Reading mutations in a minibinder against lysine--tRNA ligase

The target is lysine--tRNA ligase from Bacillota.

Target sequence: MNSDVKDTFVKRSKVLSSIRKYLDSQGFMEVETPMLVSNAGGAAARPFETHFNALNEDLKLRISLELYLKRLIVGGMERVYEIGRVFRNEGLDTRHNPEFTLMELYQAYTDYHGMMDLTENLYRYVAKEVTGSEILTYGEHEMDLSKPFERITMVDAVKKYANVDFNEIHTAEEAKKLADEHHIEYEARHKKGDILNLFFEEYVEEHLIQPTFVMDHPV

Starting minibinder: DDDDDDDDVRIRLKFKDPNGKIITLDFNVTENSNGFVFFSFPFEELLKMLMVIIFGIDDDEEEEEEE

Modelled complex:
């Protein structure tokens, strides 16, 4: 193993350790829950199925961590997380790996703003612990994690950078006409939300030098 | 932001890396009326994002450096 590959493993290990240390400091308990389950809920995905010979039982590989984490919350834990493998038996048109690692957290007495707070503080903590600074230099840019991350909706971001208000656009046809005026290519199947995303990619993403939370509505 | 919780609100953390590539971490966030928050995200993407931000290690660089 050459020194560059070893250094990458060491760096990754430090980051992983710092993530756990931060969550511990915030009162989170790391748990491990079963992968083989009789009920594969907590997401809208098709499970892989298998057979447990000793009990002559059909079992499934879990598709999320949610069901068991919720049981722990009912049992009185207020802050839990798991980093674990999940398995989704997607259709032929999927491009995703059928197994992957999720991190799922449950926290009582908070909301999605609190989740953004937790995430940005995690990034600050890890940067400071690993490098000694919340201010990082890479390439020609400086990333200042000590400042609050911007929080903006997709609609507001497109309004800010493209001067287009998608709240005033009511149909896919209206959005496509606007995309034509802006020389943005789209597919016939695209809906208003898809067009909004194309405007975001064209006009907004180039400006996101600092970490930015982008909040959007379901398509 | 008190326009009633929208359990279907997607949250993405985005930034531009040193090569101009947009790095995104997607969050799935569910809230209930009791103030419980459940959120999940691809852990490898969180870790990759931190490696880029902190060390400037972008991608696995599988063909050019790890050979």
């Amino acid at each position: 193993m050459n020194s560059d590959v070893k250094d990458t493993f060491v760096k990754r290990s430090k980051v992983l350790s710092s993530i756990r240390k931060y969550l511990d400091s915030q009162g989170f308990m790391e748990v491990e829950t079963p992968m083989l389950v009789s009920n594969a809920g907590g997401a809208a995905a098709r499970p892989f199925e298998t057979h447990f010979n000793a009990l002559n039982e059909d079992l499934k590989l879990r598709i999320s961590l949610e069901l068991y984490l919720k049981r722990l919350i009912v049992g009185g834990m207020e802050r839990v997380y798991e980093i674990g493998r999940v398995f989704r038996n997607e259709g032929l048109d999927t491009r995703h790996n059928p197994e992957f690692t999720l991190m799922e957290l449950y926290q009582a007495y908070t909301d999605y703003h609190g989740m953004m707070d937790l995430t940005e503080n995690l990034y600050r903590y890890v940067a400071k612990e690993v490098t000694g600074s919340e201010i990082l230099t890479y390439g020609e840019h400086e990333m200042d994690l000590s400042k609050p991350f911007e929080r903006i909706t997709m609609v507001d971001a497109v309004k800010k950078y493209a001067n287009v208000d998608f709240n005033e656009i009511h149909t896919a046809e209206e959005a496509k006409k606007l995309a034509d005026e802006h020389h943005i290519e789209y597919e016939a199947r695209h809906k208003k939300g898809d067009i909004l995303n194309l405007f975001f990619e064209e006009y907004v993403e180039e400006h996101l030098i600092q970490p930015t939370f982008v909040m959007d509505h379901p398509v | 932001d008190d326009d009633d919780d929208d359990d279907d609100v997607r949250i993405r953390l985005k930034f531009k890396d040193p090569n101009g590539k947009i790095i995104t971490l997607d969050f799935n966030v569910t809230e209930n009326s009791n103030g419980f928050v459940f959120f999940s995200f691809p852990f490898e993407e969180l870790l990759k994002m931190l490696m880029v931000i902190i060390f400037g290690i972008d991608d696995d660089e599988e063909e050019e450096e790890e050979e």

All structures and binding effects here are computed predictions, not experimental measurements.

Round 1 is F41M, and due to this mutation the predicted interaction is reinforced. Position 41, on the binder's third strand, keeps its backbone hydrogen bond and packing with target M103 but stops touching target L105. Flexible methionine may fit more easily than a rigid ring, though the contacts alone don't explain the gain. This variant becomes the template, the best design so far, on which further mutations are made.

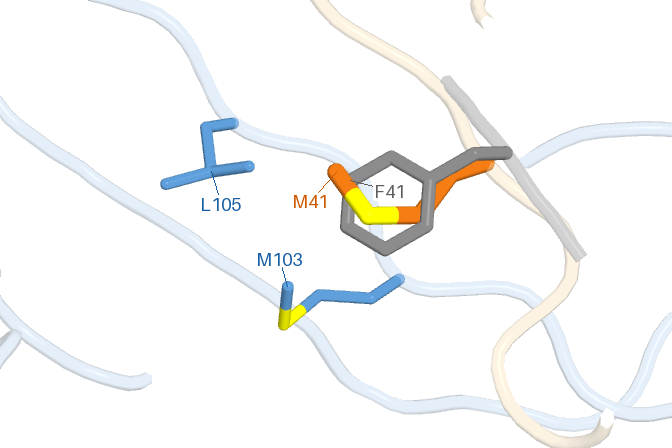
F41M beside target M103 and L105, with the old side chain gray, the new one orange and target residues blue. Only one of the repeated predictions is pictured each time, with dashes for its possible hydrogen bonds; the text counts only contacts that most of the models share.

Round 2 looks at V9Y, and the predicted call is no change in binding. Valine and tyrosine both rest against target Y112 from this loop position, so the ring finds no new partner. The template keeps V9.

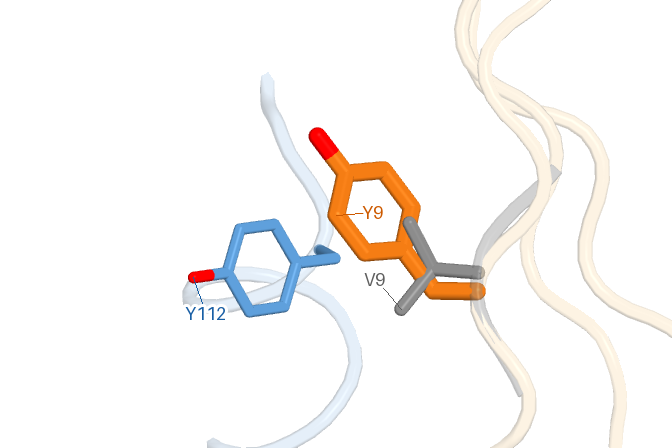
V9Y next to target Y112.

With M49S applied in round 3, modelled binding is enhanced. Methionine on the binder's second helix only packs against target Y123, whereas serine stays in contact and adds a hydrogen bond. A small polar partner plausibly suits the tyrosine hydroxyl. Nearby, binder L46 and L47 also pick up target I19 and L16, respectively. M49S is carried forward.

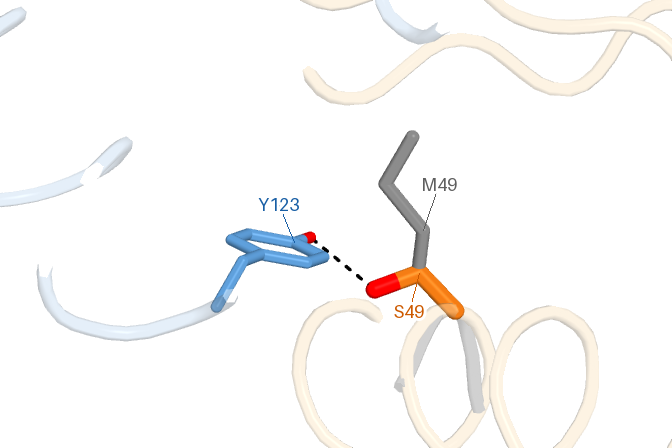
M49S next to target Y123.

Round 4 brings V29I, which leaves predicted affinity as is. Either side chain on the second strand touches target Y112 and M115, so the extra carbon seems to add little. V29 stays.

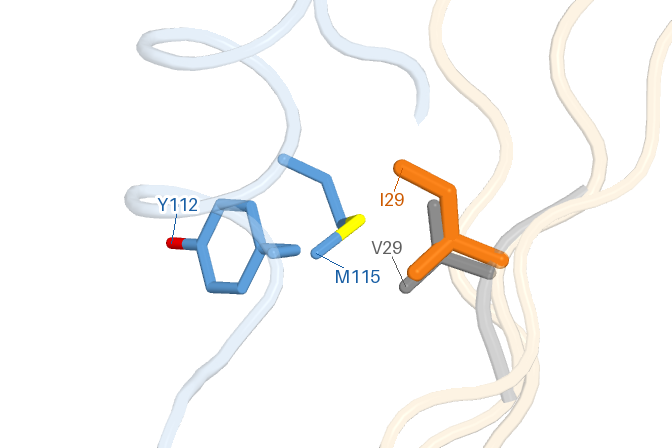
V29I with target Y112 and M115.

In round 5, the K16N variant is predicted to be as good a binder as the template. This first-strand lysine lies against target E206 and I209 and hydrogen-bonds to the E206 backbone. Asparagine trades those contacts for hydrogen bonds to the backbone of target E205 and L208, while main-chain pairing with L208 survives. The trade looks even, and K16 stays.

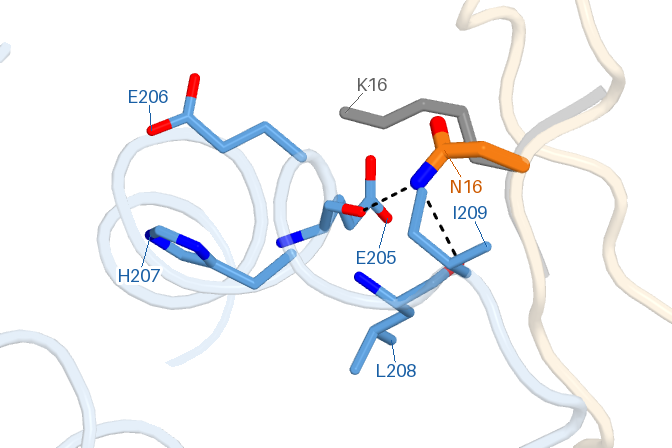
K16N along target E205 through I209.

With F38S/P42S/E65M in round 6, the modelled complex seems more tightly bound. On the third strand, binder F38 touches target E66, E104 and Y106, while serine retains only Y106. Position 42 just grazes target T101 and L102 before and after, and position 65, on the third helix, has no lasting contact either way. Elsewhere, binder L46 gains target M103, and binder K16 gains a backbone bond to target I209. Removing a greasy ring from beside acidic residues may help, but no single mutation can be credited. All three enter the template.

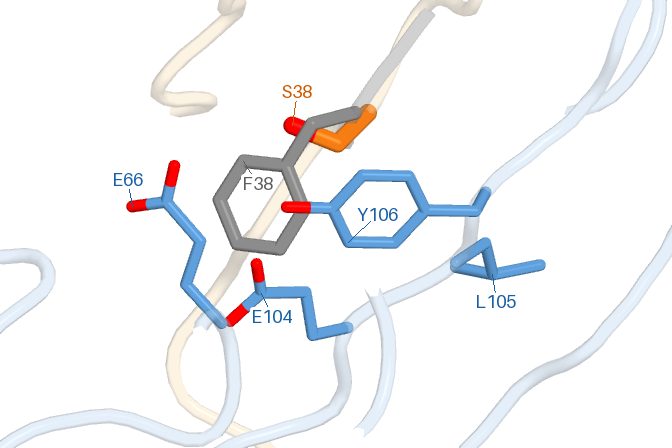
F38S with target E66, E104, L105 and Y106.

Round 7 is F15Y, under which the predicted interaction is undisturbed. The first-strand ring still meets target M143 and now reaches P211, but its new hydroxyl shows no hydrogen bond to the target. F15 stays.

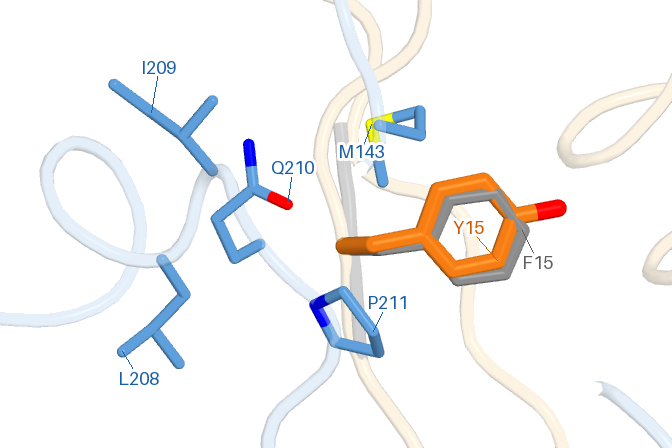
F15Y near target M143 and P211.

Round 8 looks at V37T, predicted to do nothing to binding. Threonine has much the same shape as valine, and it preserves the third strand's backbone bond to target Q107 and its packing with T110, D111 and M115. An added hydrogen bond to the target T110 backbone may only repay the cost of taking the hydroxyl out of water. The template is unchanged.

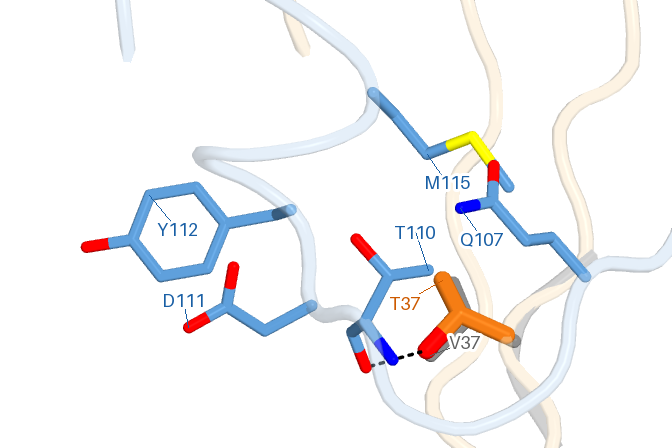
V37T among target Q107, T110, D111 and M115.

With F36Y applied in round 9, binding is expected to be maintained. This third-strand ring holds on to target I73 and A108 while exchanging E78 and Q107 for K70 and Y106. Either aromatic seems to serve, and F36 stays.

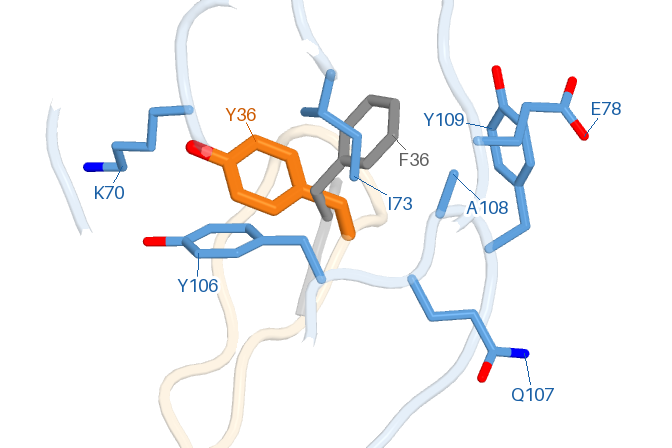
F36Y with target K70, I73, E78 and Y106 through Y109.

Round 10 brings E66L, which leaves computed affinity where it is. Neither glutamate nor leucine at this spot on the binder's third helix settles against the target, so the added hydrophobic surface has no evident use. It is not kept.

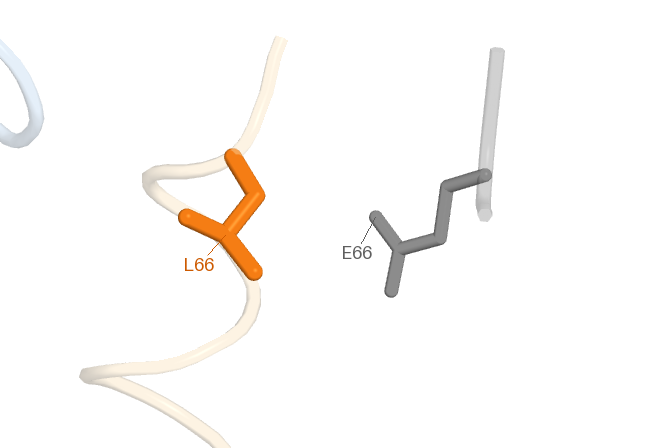
E66L, with the old binder overlaid on the new pose and no target residue near enough to draw.

In round 11, the E44W variant is predicted to bind as well as the template. Glutamate on the second helix forms a salt bridge with target R85 and hydrogen-bonds to T101, whereas tryptophan merely brushes T101. Those polar contacts look valuable, but competition from water may leave them worth little overall. E44 stays.

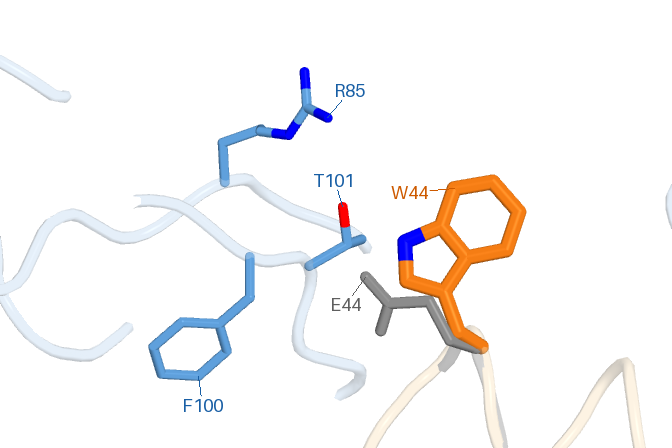
E44W near target R85, F100 and T101.

With F43Y in round 12, the modelled complex seems just as tightly bound. Both rings reach from the second helix into a largely hydrophobic patch formed by target L16, I19, I83, T101 and M103, and the backbone bond to T101 persists. The hydroxyl appears to fit without contributing, so F43 stays.

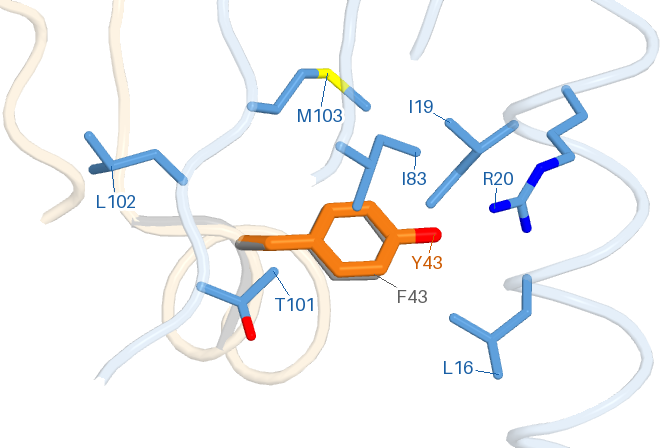
F43Y among target L16, I19, I83, T101 and M103.

Round 13 is R10K/K16D/P18V, and due to this set the predicted interaction is severely undermined. In the binder's loops, position 10 keeps its contacts with target D216, and position 18 keeps target Y138 while adding H141. The larger change is at position 16, where aspartate still touches target I209 but loses the backbone pairing with L208 and I209 and all contact with E206.

Since neutral asparagine is tolerated there in round 5, losing the positive charge is unlikely to be the whole story. A negative charge near target E205 and E206 may push the strand end away, although K16D is not tested alone. None of the three is kept.

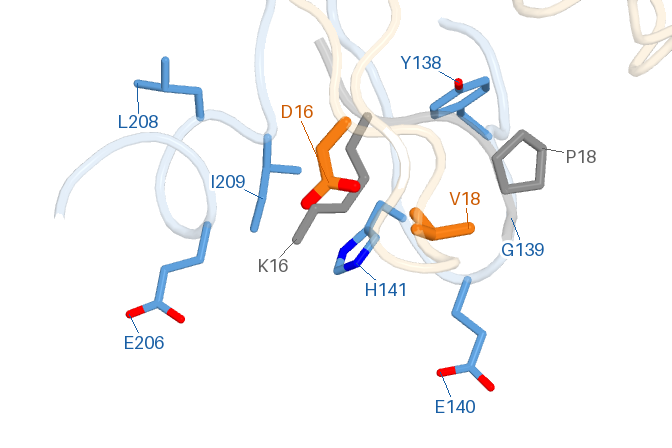
K16D and P18V with target Y138, H141, E206, L208 and I209.

Round 14 looks at I22L, and the prediction is no effect on binding. Both isomers lean on target E205 from the second strand, suggesting that branching matters little here. I22 stays.

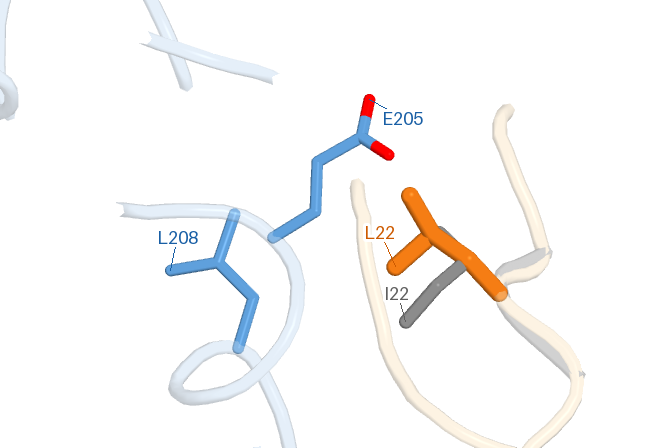
I22L beside target E205 and L208.

With K14L applied in round 15, predicted binding is maintained. This first-strand position loses its salt bridge to target E205 but keeps the backbone bond to T212 and the packing with F200 and L208. Leucine also lies against target E205 and V214, which may make up for the lost charge pair. Binder K16 loses its backbone bond to target L208, so that bond alone seems dispensable. The template keeps K14.

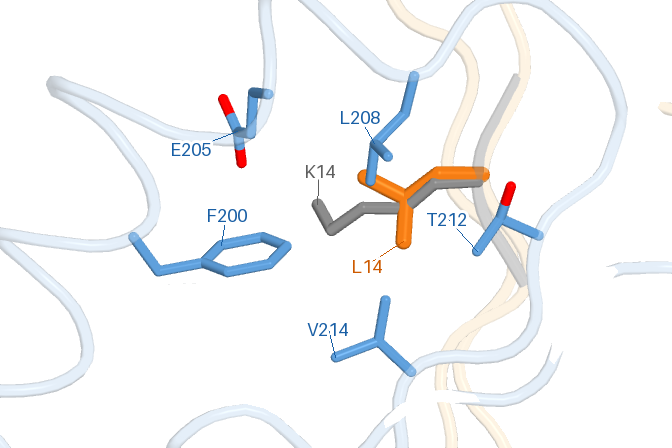
K14L among target F200, E205, L208, T212 and V214.

Round 16 brings L46V, which weakens predicted affinity. From the second helix, leucine spans target M103, L122 and Y123, while the shorter valine reaches only Y123. It probably leaves a hydrophobic space underfilled, and its beta branching is also less suited to a helix. L46 stays.

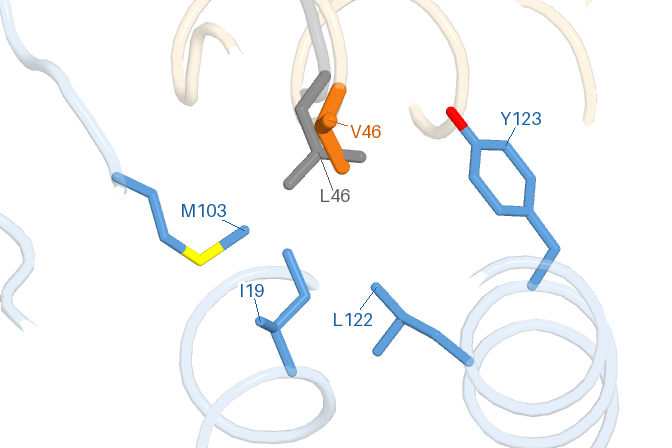
L46V with target I19, M103, L122 and Y123.

In round 17, the I54V variant is computed to be as good a binder as the template. Farther along the same helix, valine keeps target A127 but lets go of V126 and L136. This packing apparently matters less than that of binder L46. The mutation is not carried forward.

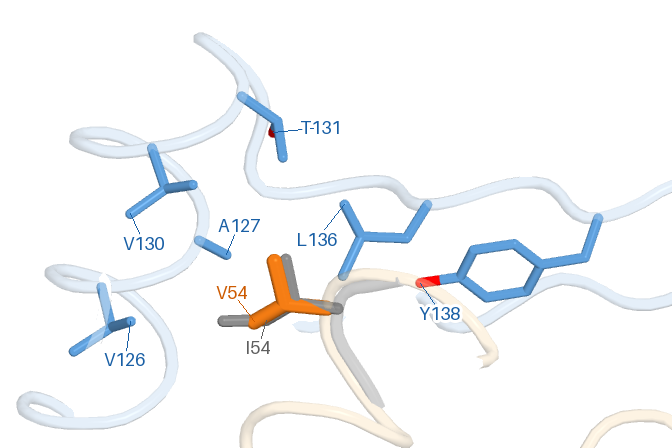
I54V near target V126, A127 and L136.

With E63W in round 18, the predicted complex seems no tighter or looser. Glutamate on the third helix only skims target N2, and tryptophan instead rests on target F9. An isolated aromatic contact out here may be too peripheral to count, and E63 stays.

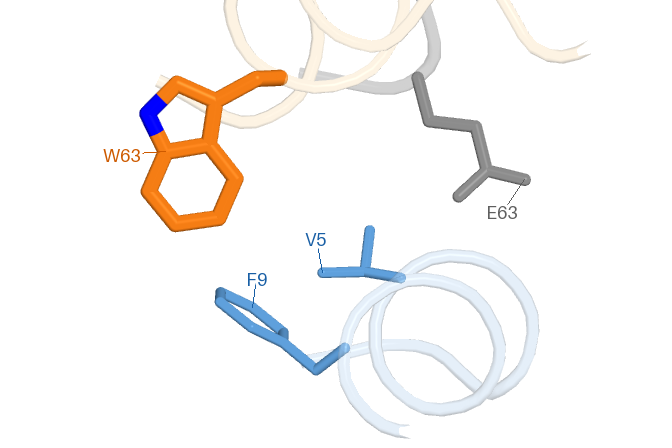
E63W near target V5 and F9, with the old binder overlaid on the new pose.

The best design overall is the round 6 template, carrying F38S/F41M/P42S/M49S/E65M. It is predicted to bind far better than the start, and its interface is modelled with confidence.

Final sequence: DDDDDDDDVRIRLKFKDPNGKIITLDFNVTENSNGFVSFSMSFEELLKSLMVIIFGIDDDEEEEMEE

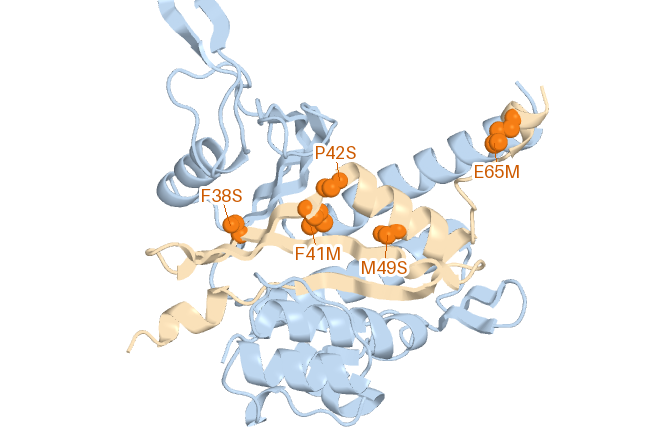
The whole final complex, with the target pale blue, the binder pale orange and the mutated side chains as orange spheres.

The predictions favor a binder that pairs backbones with the target along two stretches. Binder R10, R12, K14 and K16 run along the target from D216 to L208, with I11 and L13 supplying hydrophobic packing, while binder V37, F39, M41 and F43 follow target Q107 to T101. The second helix adds a nonpolar face through F43, L46, L47, L50 and I53.

On that binder framework, the predictions favor methionine over phenylalanine at 41, leucine's reach at 46, and a small hydrogen-bonding residue at 49 facing target Y123. Serines at 38 and 42 and methionine at 65 are supported only as a group. Phenylalanine and tyrosine serve equally at 15, 36 and 43, as do lysine and leucine at 14, and lysine and asparagine at 16. The changes to avoid are shortening L46 to valine and the R10K/K16D/P18V combination, where an acid beside the target's glutamates is the likeliest problem. Extra bulk at binder positions 9, 29 or 63, or a hydrophobic residue at 66, brings no predicted benefit.